The site addressed here, on large ribosomal subunit protein uL29 from a Candidatus Woesearchaeota archaeon, poses a mixed chemical problem. Its largely helical surface interleaves amides and charged groups with aliphatic side chains, so a binder must cover nonpolar patches without stranding polar groups. An antibody Fv was edited against it one swap at a time, each compared with the best design so far, called the template. All structures and effects came from computational prediction, and none was measured.

Target: MKKHQIKQMNSEQVEKKLFELRKELLRLNSQRASGTNIENPGAVKSIRKDIARMLTLKNNSLREVINKQ

Starting Fv, numbered sequentially along each chain: VH: QVQLQETGGGLVQPGGSMKISCVTSGFTFSDSQMSWVRQSPGKGLEWVAEIDSKALDYTTYYAPSVKGRFTVSRDDSQNMVYLQMNNLRAEDTGIYYCAQRGNLLGNFDYWGQGTTVTVSS VL: DIVLTQTPLTLPVSPGQRATISCRASQSVLLFGINFLNWYQQKPGQPPKLLVHAASVLASGVPARFSGSGSGTDFTLTIHPVEPEDFATYYCQQSVRSRTTFGGGTKLEIK

The predicted pose of the binder on its target:
């Protein structure tokens, strides 16, 4: 997911996307705990990176907009 | 200088169709979410429709009162946003504003002067 | 949909006095630690103008006599002291959802 796309998302879009990513992360972590690695091992890392990036950009974007004076 | 200017309003009969337009300048239109907000004495301010930027796949959103009858669209090469209004009703009468939607906070940073749509026999 | 209820509908005040306008939301507008509640001023023949965003942050160029407060579902716009140019209609807006909604408006009138 590109930084440019995240910057243009509204609050509800960010909330929904975070929910989807966290749900997928939970699913993949459940598979790993059972000893089954059915999907790309890099998927967990990629999802965690996307979650972290979204939270960082959202927080920075909110501060920027609030302080644009 | 940011400018938004609506055009295309006027008188139309119930059941008729009308297309209104908004030309913009002074901000990065292609990165912006654009909305139509209308105002009438009976309903005050009412958000009507919105279209996302290209980065968000030009996704469209509609208020329940207009869904299925109105279509929002945009032309990024001309910095324009449009609202096609079909099967118009008396309750659609009002001043239609084109507005730039703030990304994350979602307030309306810039508004046009409005174009009046009157649905009457 | 989140319904915003503004009270009063009409608020008569004299210049120099304090005006207090309420906006109540049917659901919380708090998300990511931010209240997605905005206030607009509208004068006749003009589009709305942003006064406050994020419940309490004044927009650029808005005089300090305006202030916003509240959290979750209950919000207040305060004007003190009221100046002659402040007689206008005020609207709240929730922007926590893409399907944004406005309050019914409060008309500030000279007493």
């Amino acid at each position: 997911m590109k930084k440019h796309q995240i910057k243009q998302m509204n609050s509800e879009q960010v909330e929904k996307k975070l929910f989807e990513l966290r749900k997928e992360l939970l699913r993949l972590n459940s598979q790993r705990a059972s000893g089954t690695n059915i999907e790309n091992p890099g998927a967990v890392k990629s999802i965690r990176k996307d979650i972290a990036r979204m939270l960082t950009l959202k927080n920075n974007s909110l501060r920027e907009v609030i302080n644009k004076q | 200088q940011v400018q938004l200017q609506e055009t295309g309003g006027g008188l139309v009969q119930p059941g008729g169709s009308m297309k209104i337009s908004c030309v913009t300048s002074g901000f990065t239109f292609s990165d912006s979410q654009m909305s139509w907000v209308r105002q009438s004495p009976g309903k005050g301010l009412e958000w009507v429709a919105e279209i996302d930027s290209k980065a968000l796949d030009y996704t469209t959103y509609y208020a329940p009162s207009v869904k299925g009858r109105f279509t929002v669209s945009r032309d990024d090469s001309q910095n324009m946003v449009y609202l096609q209004m079909n099967n118009l009703r008396a309750e659609d009468t009002g001043i239609y504003y084109c507005a730039q939607r703030g990304n994350l906070l979602g307030n309306f940073d810039y508004w046009g002067q409005g174009t009046t749509v009157t649905v009457s026999s | 949909d989140i319904v915003l209820t503004q009270t009063p509908l009409t608020l008569p005040v004299s210049p120099g006095q304090r005006a207090t306008i309420s906006c109540r939301a049917s659901q919380s507008v708090l998300l990511f630690g931010i209240n997605f509640l905005n206030w607009y001023q509208q004068k006749p023949g003009q589009p709305p103008k942003l006064l406050v965003h994020a419940a309490s942050v004044l927009a650029s160029g808005v005089p300090a006599r305006f202030s916003g407060s509240g959290s979750g579902t209950d919000f207040t716009l305060t004007i003190h002291p009221v100046e002659p140019e402040d007689f206008a209609t005020y609207y709240c807006q929730q922007s926590v959802r893409s399907r944004t909604t406005f309050g019914g408006g409060t008309k500030l009138e000279i007493k």

## Step 1: heavy-chain A55N

Heavy-chain Ala55, in CDR-H2, lay against target Gln5 and hydrogen-bonded to it through its backbone. With A55N, predicted binding was unchanged. Asparagine kept that bond, reached target His4 and hydrogen-bonded to Gln8, but these additions brought no evident gain.

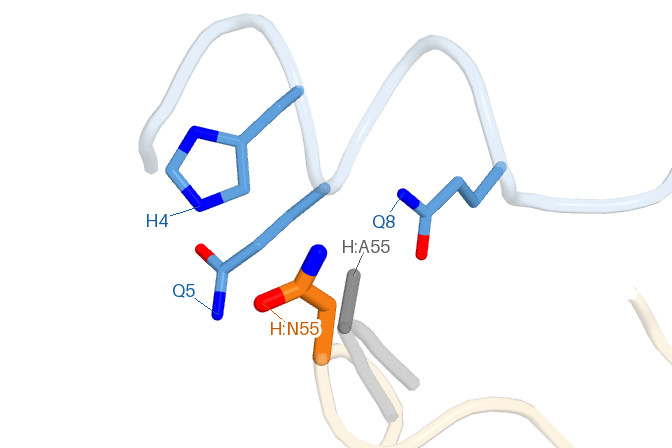
Heavy-chain A55N near target His4, Gln5 and Gln8, with the old side chain gray, the new one orange and target residues blue. Dashes in these pictures mark polar contacts in a single prediction; the discussion ignores those that don't recur across predictions.

## Step 2: heavy-chain N107Q

N107Q lengthened a CDR-H3 residue that had no persistent contact with the target. The variant was predicted to bind more tightly and became the template. Gln107 also stayed off the target, while light-chain Val57 gained contact with target Lys68 and heavy-chain Leu104 lost target Leu62. The contacts did not explain the gain, though an effect on loop shape was possible.

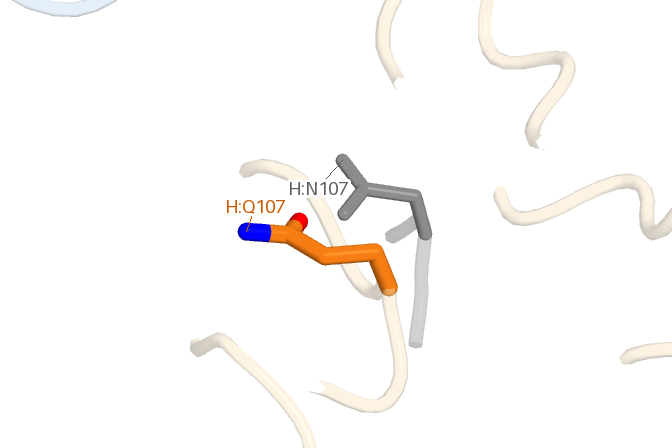
Heavy-chain N107Q, with no target residue close enough to be drawn.

## Step 3: heavy-chain A55D

A55D put a carboxylate in place of the heavy-chain alanine resting on target Gln5. The swap was predicted to be strongly deleterious, and the complex could no longer be modelled reliably. Because the similarly sized asparagine had been tolerated, the likely problem was the charge, which is costly to remove from water.

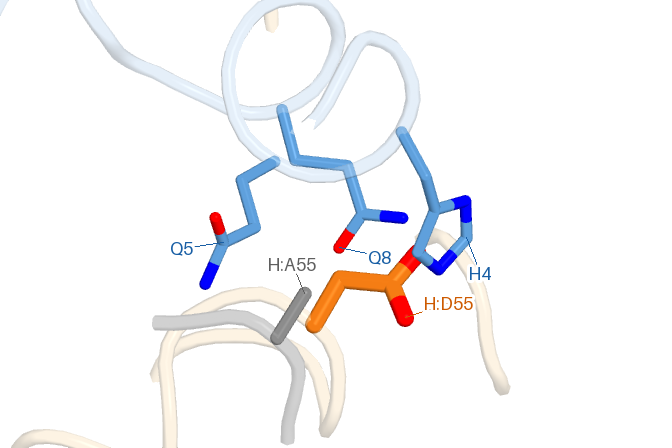
Heavy-chain A55D, laid onto the template's pose, with target His4, Gln5 and Gln8.

## Step 4: heavy-chain L56M

Heavy-chain Leu56, in CDR-H2, covered target Gln8 and Met9. L56M was predicted to be neutral and was not kept. Methionine covered the same residues, although heavy-chain Leu104 lost touch with target Ser61. A flexible nonpolar chain apparently served as well as a branched one.

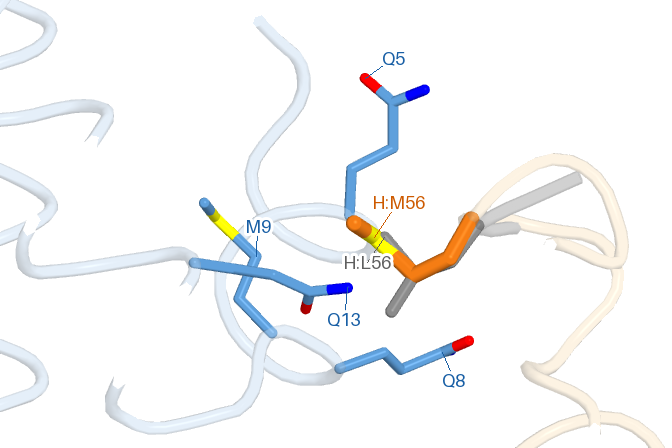
Heavy-chain L56M with target Gln5, Gln8, Met9 and Gln13.

## Step 5: heavy-chain L104S

L104S shortened the CDR-H3 leucine that bridged target Ser11 and Ser61. Predicted binding was sharply reduced. Serine reached only Ser61, and the backbones of light-chain Ser95 and Val96 lost their hydrogen bonds to target Ser11. Nonpolar bulk probably filled the space between the target helices and helped seat the neighboring loop.

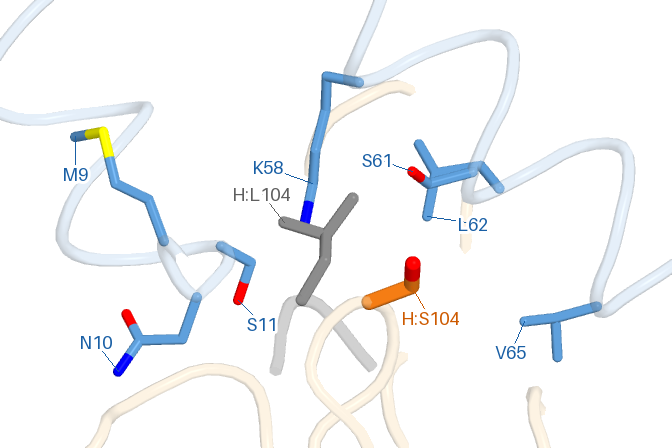
Heavy-chain L104S with surrounding target residues, including Ser11 and Ser61.

## Step 6: light-chain F32G

Light-chain Phe32, in CDR-L1, lay across target Val14, Glu15, Leu18 and Lys58. The F32G variant was predicted to bind far more weakly, and its placement on the target became uncertain. Removing the ring presumably uncovered a nonpolar patch formed by the valine, the leucine and the carbon stems of the charged residues.

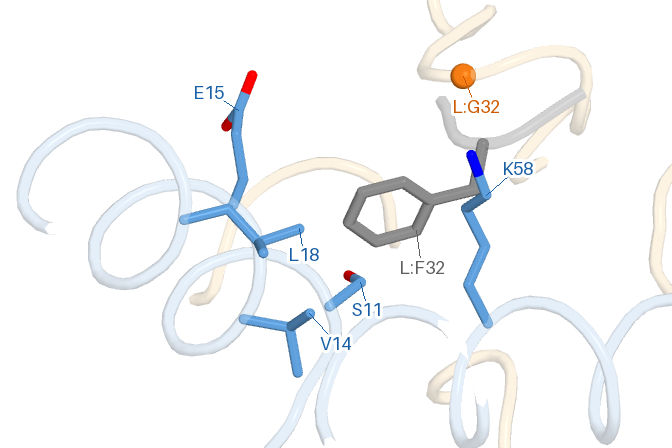
Light-chain F32G, laid onto the template's pose, with target Ser11, Val14, Glu15, Leu18 and Lys58.

## Step 7: heavy-chain D52L

D52L replaced a CDR-H2 aspartate that hydrogen-bonded to target Gln13. Predicted binding improved, and the swap joined N107Q in the template. Leucine only grazed Gln13. Heavy-chain Gln33 and Tyr61 lost their hydrogen bonds to the target's Gln8 backbone and Gln13, respectively, and heavy-chain Leu104 lost target Ser61. These losses could not explain the gain, but shedding a partly buried charge may have outweighed them.

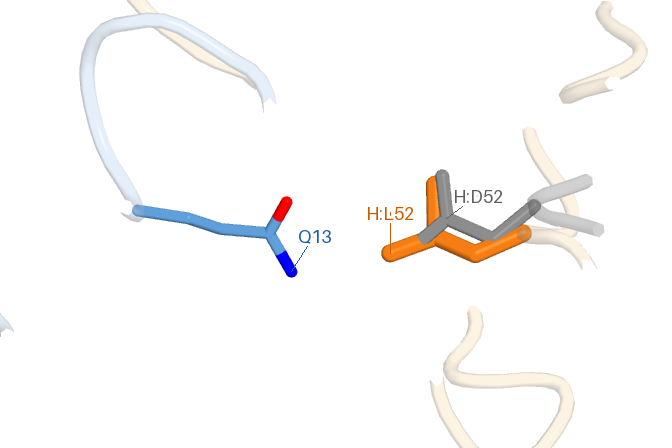
Heavy-chain D52L beside target Gln13.

## Step 8: heavy-chain-facing side unchanged, light-chain V57I

Light-chain Val57, in CDR-L2, touched target Val65 and Lys68. V57I left predicted binding unchanged. Isoleucine met target Ile66 and Gln69 instead. A hydrogen bond to Gln69 passed from light-chain Ser56 to the Leu58 backbone, light-chain Ala54 lost target Val65, and heavy-chain Leu104 gained target Lys58. The exchanges apparently balanced out.

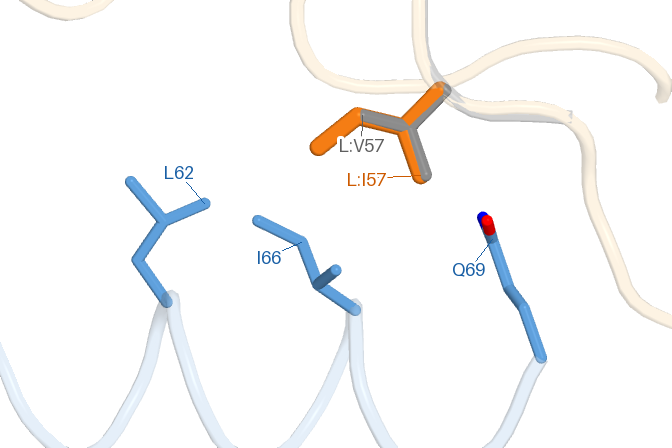
Light-chain V57I, with the old binder laid onto the new pose, near target Leu62, Ile66 and Gln69.

## Step 9: light-chain R97Y

Light-chain Arg97, in CDR-L3, rested against target Glu12 and formed a salt bridge with Glu15. R97Y was predicted to be very harmful. Tyrosine kept the Glu12 contact but could not pair charges. Among other shifts, light-chain Leu31 lost target Ser11, and heavy-chain Asn103 lost its hydrogen bond to the target Lys7 backbone. The acidic patch most likely needed a positive partner.

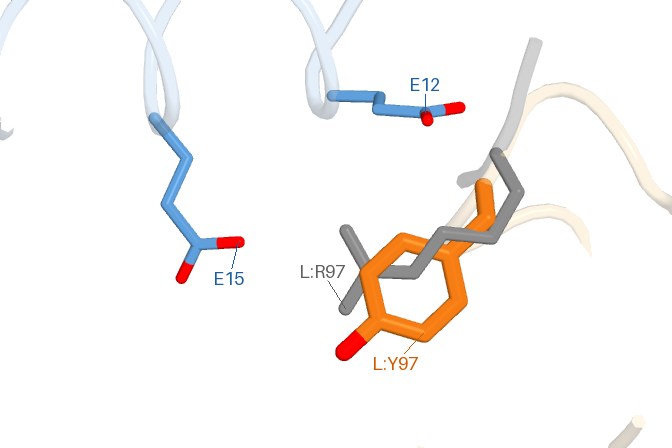
Light-chain R97Y with target Glu12 and Glu15.

## Step 10: heavy-chain D31S

D31S altered a CDR-H1 aspartate that hydrogen-bonded to target Gln8. The swap was predicted to be harmless, but offered no advantage. Serine made only marginal contact with Gln8, suggesting that the original bond was worth little more than bonding to water.

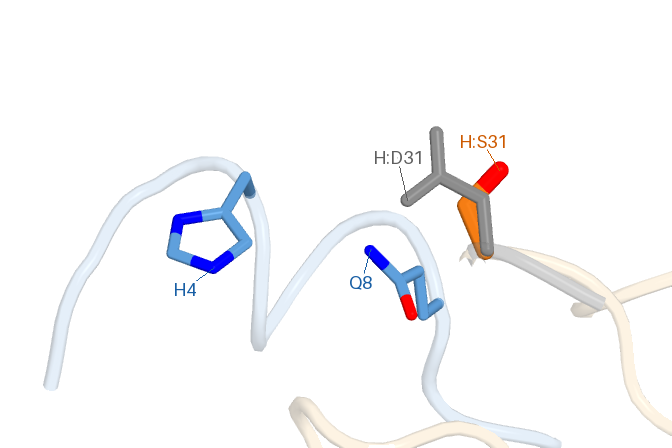
Heavy-chain D31S with target His4 and Gln8.

## Step 11: light-chain F32L

F32L substituted an aliphatic chain for the light-chain ring, which now contacted target Ser11, Val14, Glu15 and Lys58. The variant was predicted to bind more weakly. Leucine retained only Val14, so nonpolar character alone seemed insufficient without the ring's broad face.

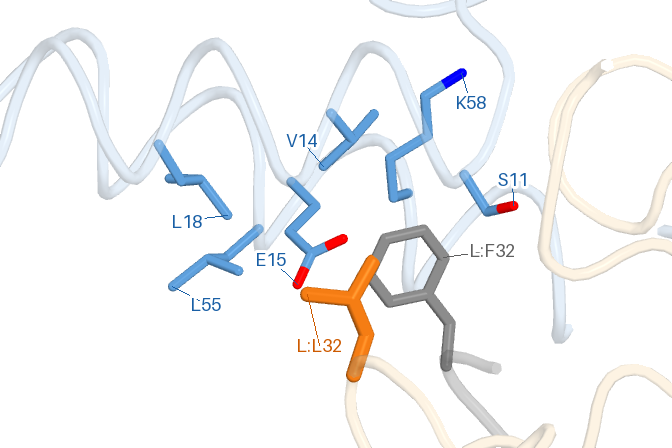
Light-chain F32L with nearby target residues, including Ser11, Val14, Glu15 and Lys58.

## Step 12: light-chain S56N

Light-chain Ser56, in CDR-L2, hydrogen-bonded to Gln69 at the end of the target chain. S56N was predicted to be neutral. Asparagine leaned against Gln69 without the bond, which probably mattered little at such a mobile terminus.

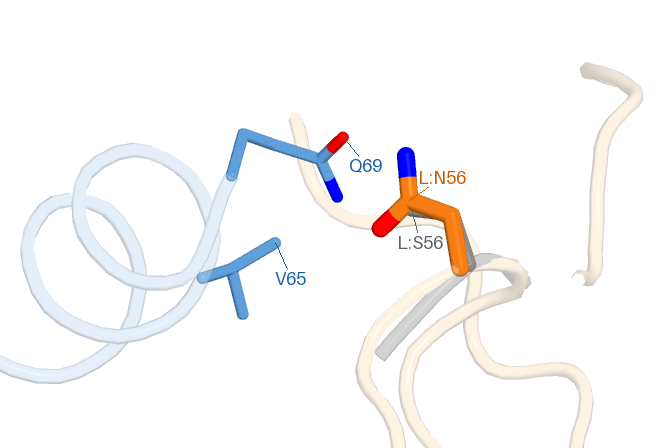
Light-chain S56N with target Val65 and Gln69.

## Step 13: light-chain F32V

F32V placed a short, branched side chain where the light-chain phenylalanine spanned target Ser11, Val14, Glu15 and Lys58. Predicted binding fell steeply, and no dependable arrangement of the complex emerged. Like glycine, valine presumably lacked the reach to cover a patch that leucine had partly served.

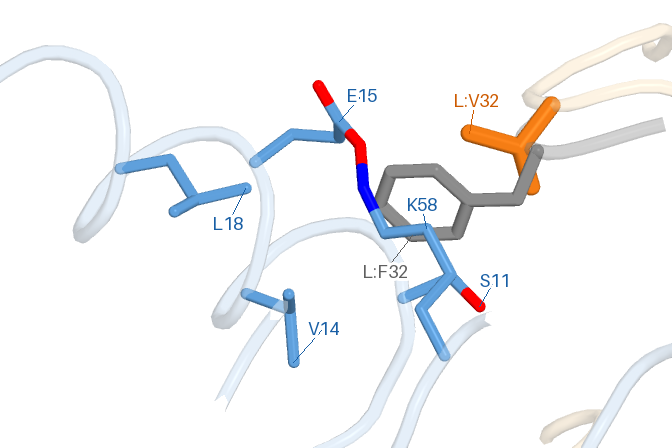
Light-chain F32V with target Ser11, Val14, Glu15, Leu18 and Lys58.

## Step 14: heavy-chain L56M

L56M was repeated on the template that now carried D52L, where heavy-chain Leu56 still covered target Gln8 and Met9. Predicted binding was again unchanged. Methionine held the same contacts. Heavy-chain Asp31 and Gln33 gained interactions with target Gln8, apparently offset by the loss of the heavy-chain Ala55 backbone bond to target Gln5.

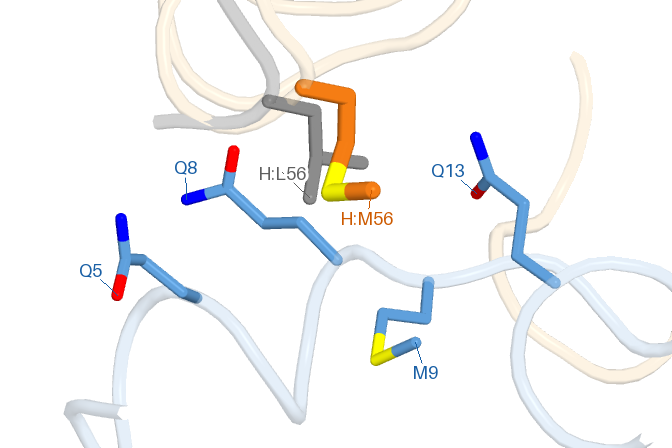
Heavy-chain L56M with target Gln5, Gln8, Met9 and Gln13.

## Step 15: heavy-chain L104F

L104F enlarged the CDR-H3 leucine, which by this stage touched only target Ser11. The swap was predicted to be beneficial and entered the template. Phenylalanine contacted target Ser11, Val14, Leu57, Lys58 and Ser61. Light-chain Ile34 gained target Val65, while light-chain Ser95 lost its backbone bond to target Ser11. The ring probably filled the space between the helices more completely, consistent with the predicted penalty for serine.

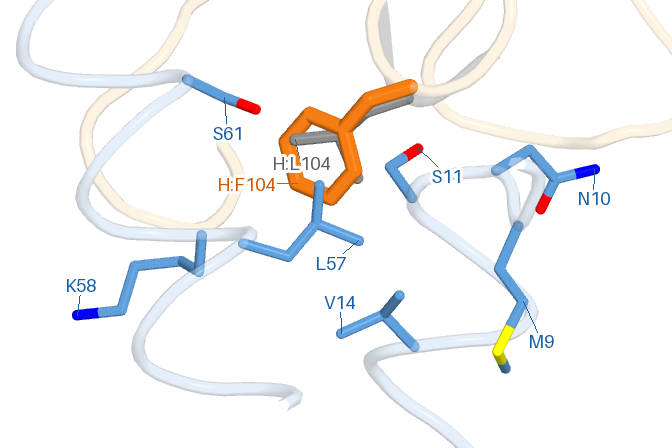
Heavy-chain L104F with surrounding target residues, including Ser11, Val14, Leu57, Lys58 and Ser61.

## Step 16: heavy-chain L56I

L56I moved the branch point of the heavy-chain leucine lying over target Gln8 and Met9. The effect on predicted binding was negligible, and leucine was retained. Isoleucine added target Gln5, while heavy-chain Asn103 lost its bond to the target Lys7 backbone. As with methionine, exact shape seemed unimportant.

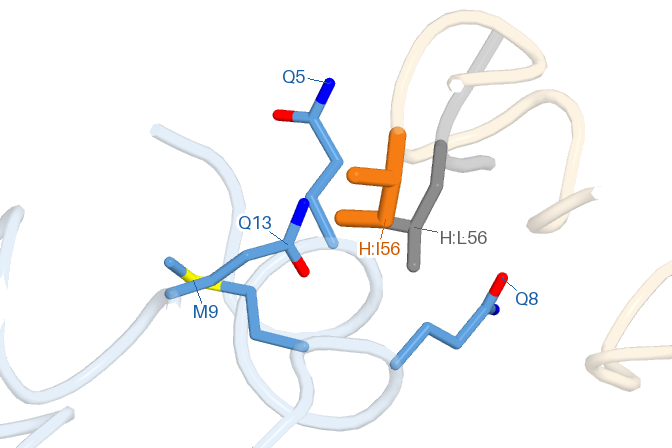
Heavy-chain L56I with target Gln5, Gln8, Met9 and Gln13.

## The resulting design and the target's preferences

The best design carried heavy-chain D52L/L104F/N107Q and an unchanged light chain. It was predicted to bind far more tightly than the starting Fv, with a confidently modelled interface.

Final Fv: VH: QVQLQETGGGLVQPGGSMKISCVTSGFTFSDSQMSWVRQSPGKGLEWVAEILSKALDYTTYYAPSVKGRFTVSRDDSQNMVYLQMNNLRAEDTGIYYCAQRGNFLGQFDYWGQGTTVTVSS VL: DIVLTQTPLTLPVSPGQRATISCRASQSVLLFGINFLNWYQQKPGQPPKLLVHAASVLASGVPARFSGSGSGTDFTLTIHPVEPEDFATYYCQQSVRSRTTFGGGTKLEIK

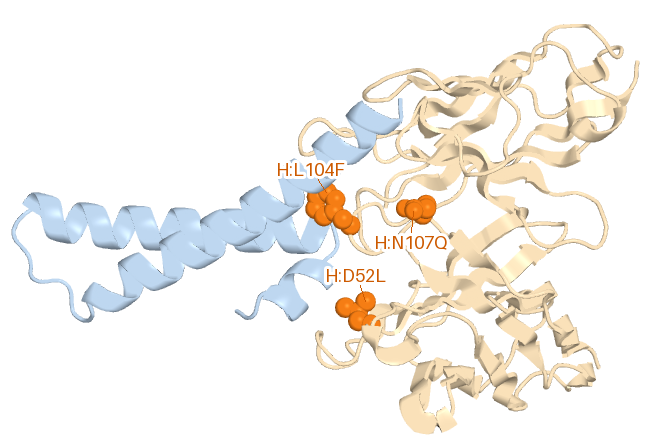
The final complex, with the target pale blue, the binder pale orange and the side chains that differ from the start as orange spheres.

The predictions favored large aromatic side chains at light-chain 32 and heavy-chain 104, together covering target Ser11, Val14, Leu18, Leu57, Lys58 and Ser61. They also favored a positive charge at light-chain 97, whose arginine paired with both target Glu12 and Glu15 in the final model. Leucine was preferred to aspartate at heavy-chain 52, and glutamine to asparagine at heavy-chain 107, for reasons the contacts left unresolved.

Heavy-chain 56 accepted each medium-sized nonpolar residue tried, and modest swaps at heavy-chain 31 and light-chain 56 and 57 made little difference. By these predictions, a binder should avoid shrinking either aromatic position, giving up the arginine's charge or placing a carboxylate at heavy-chain 55.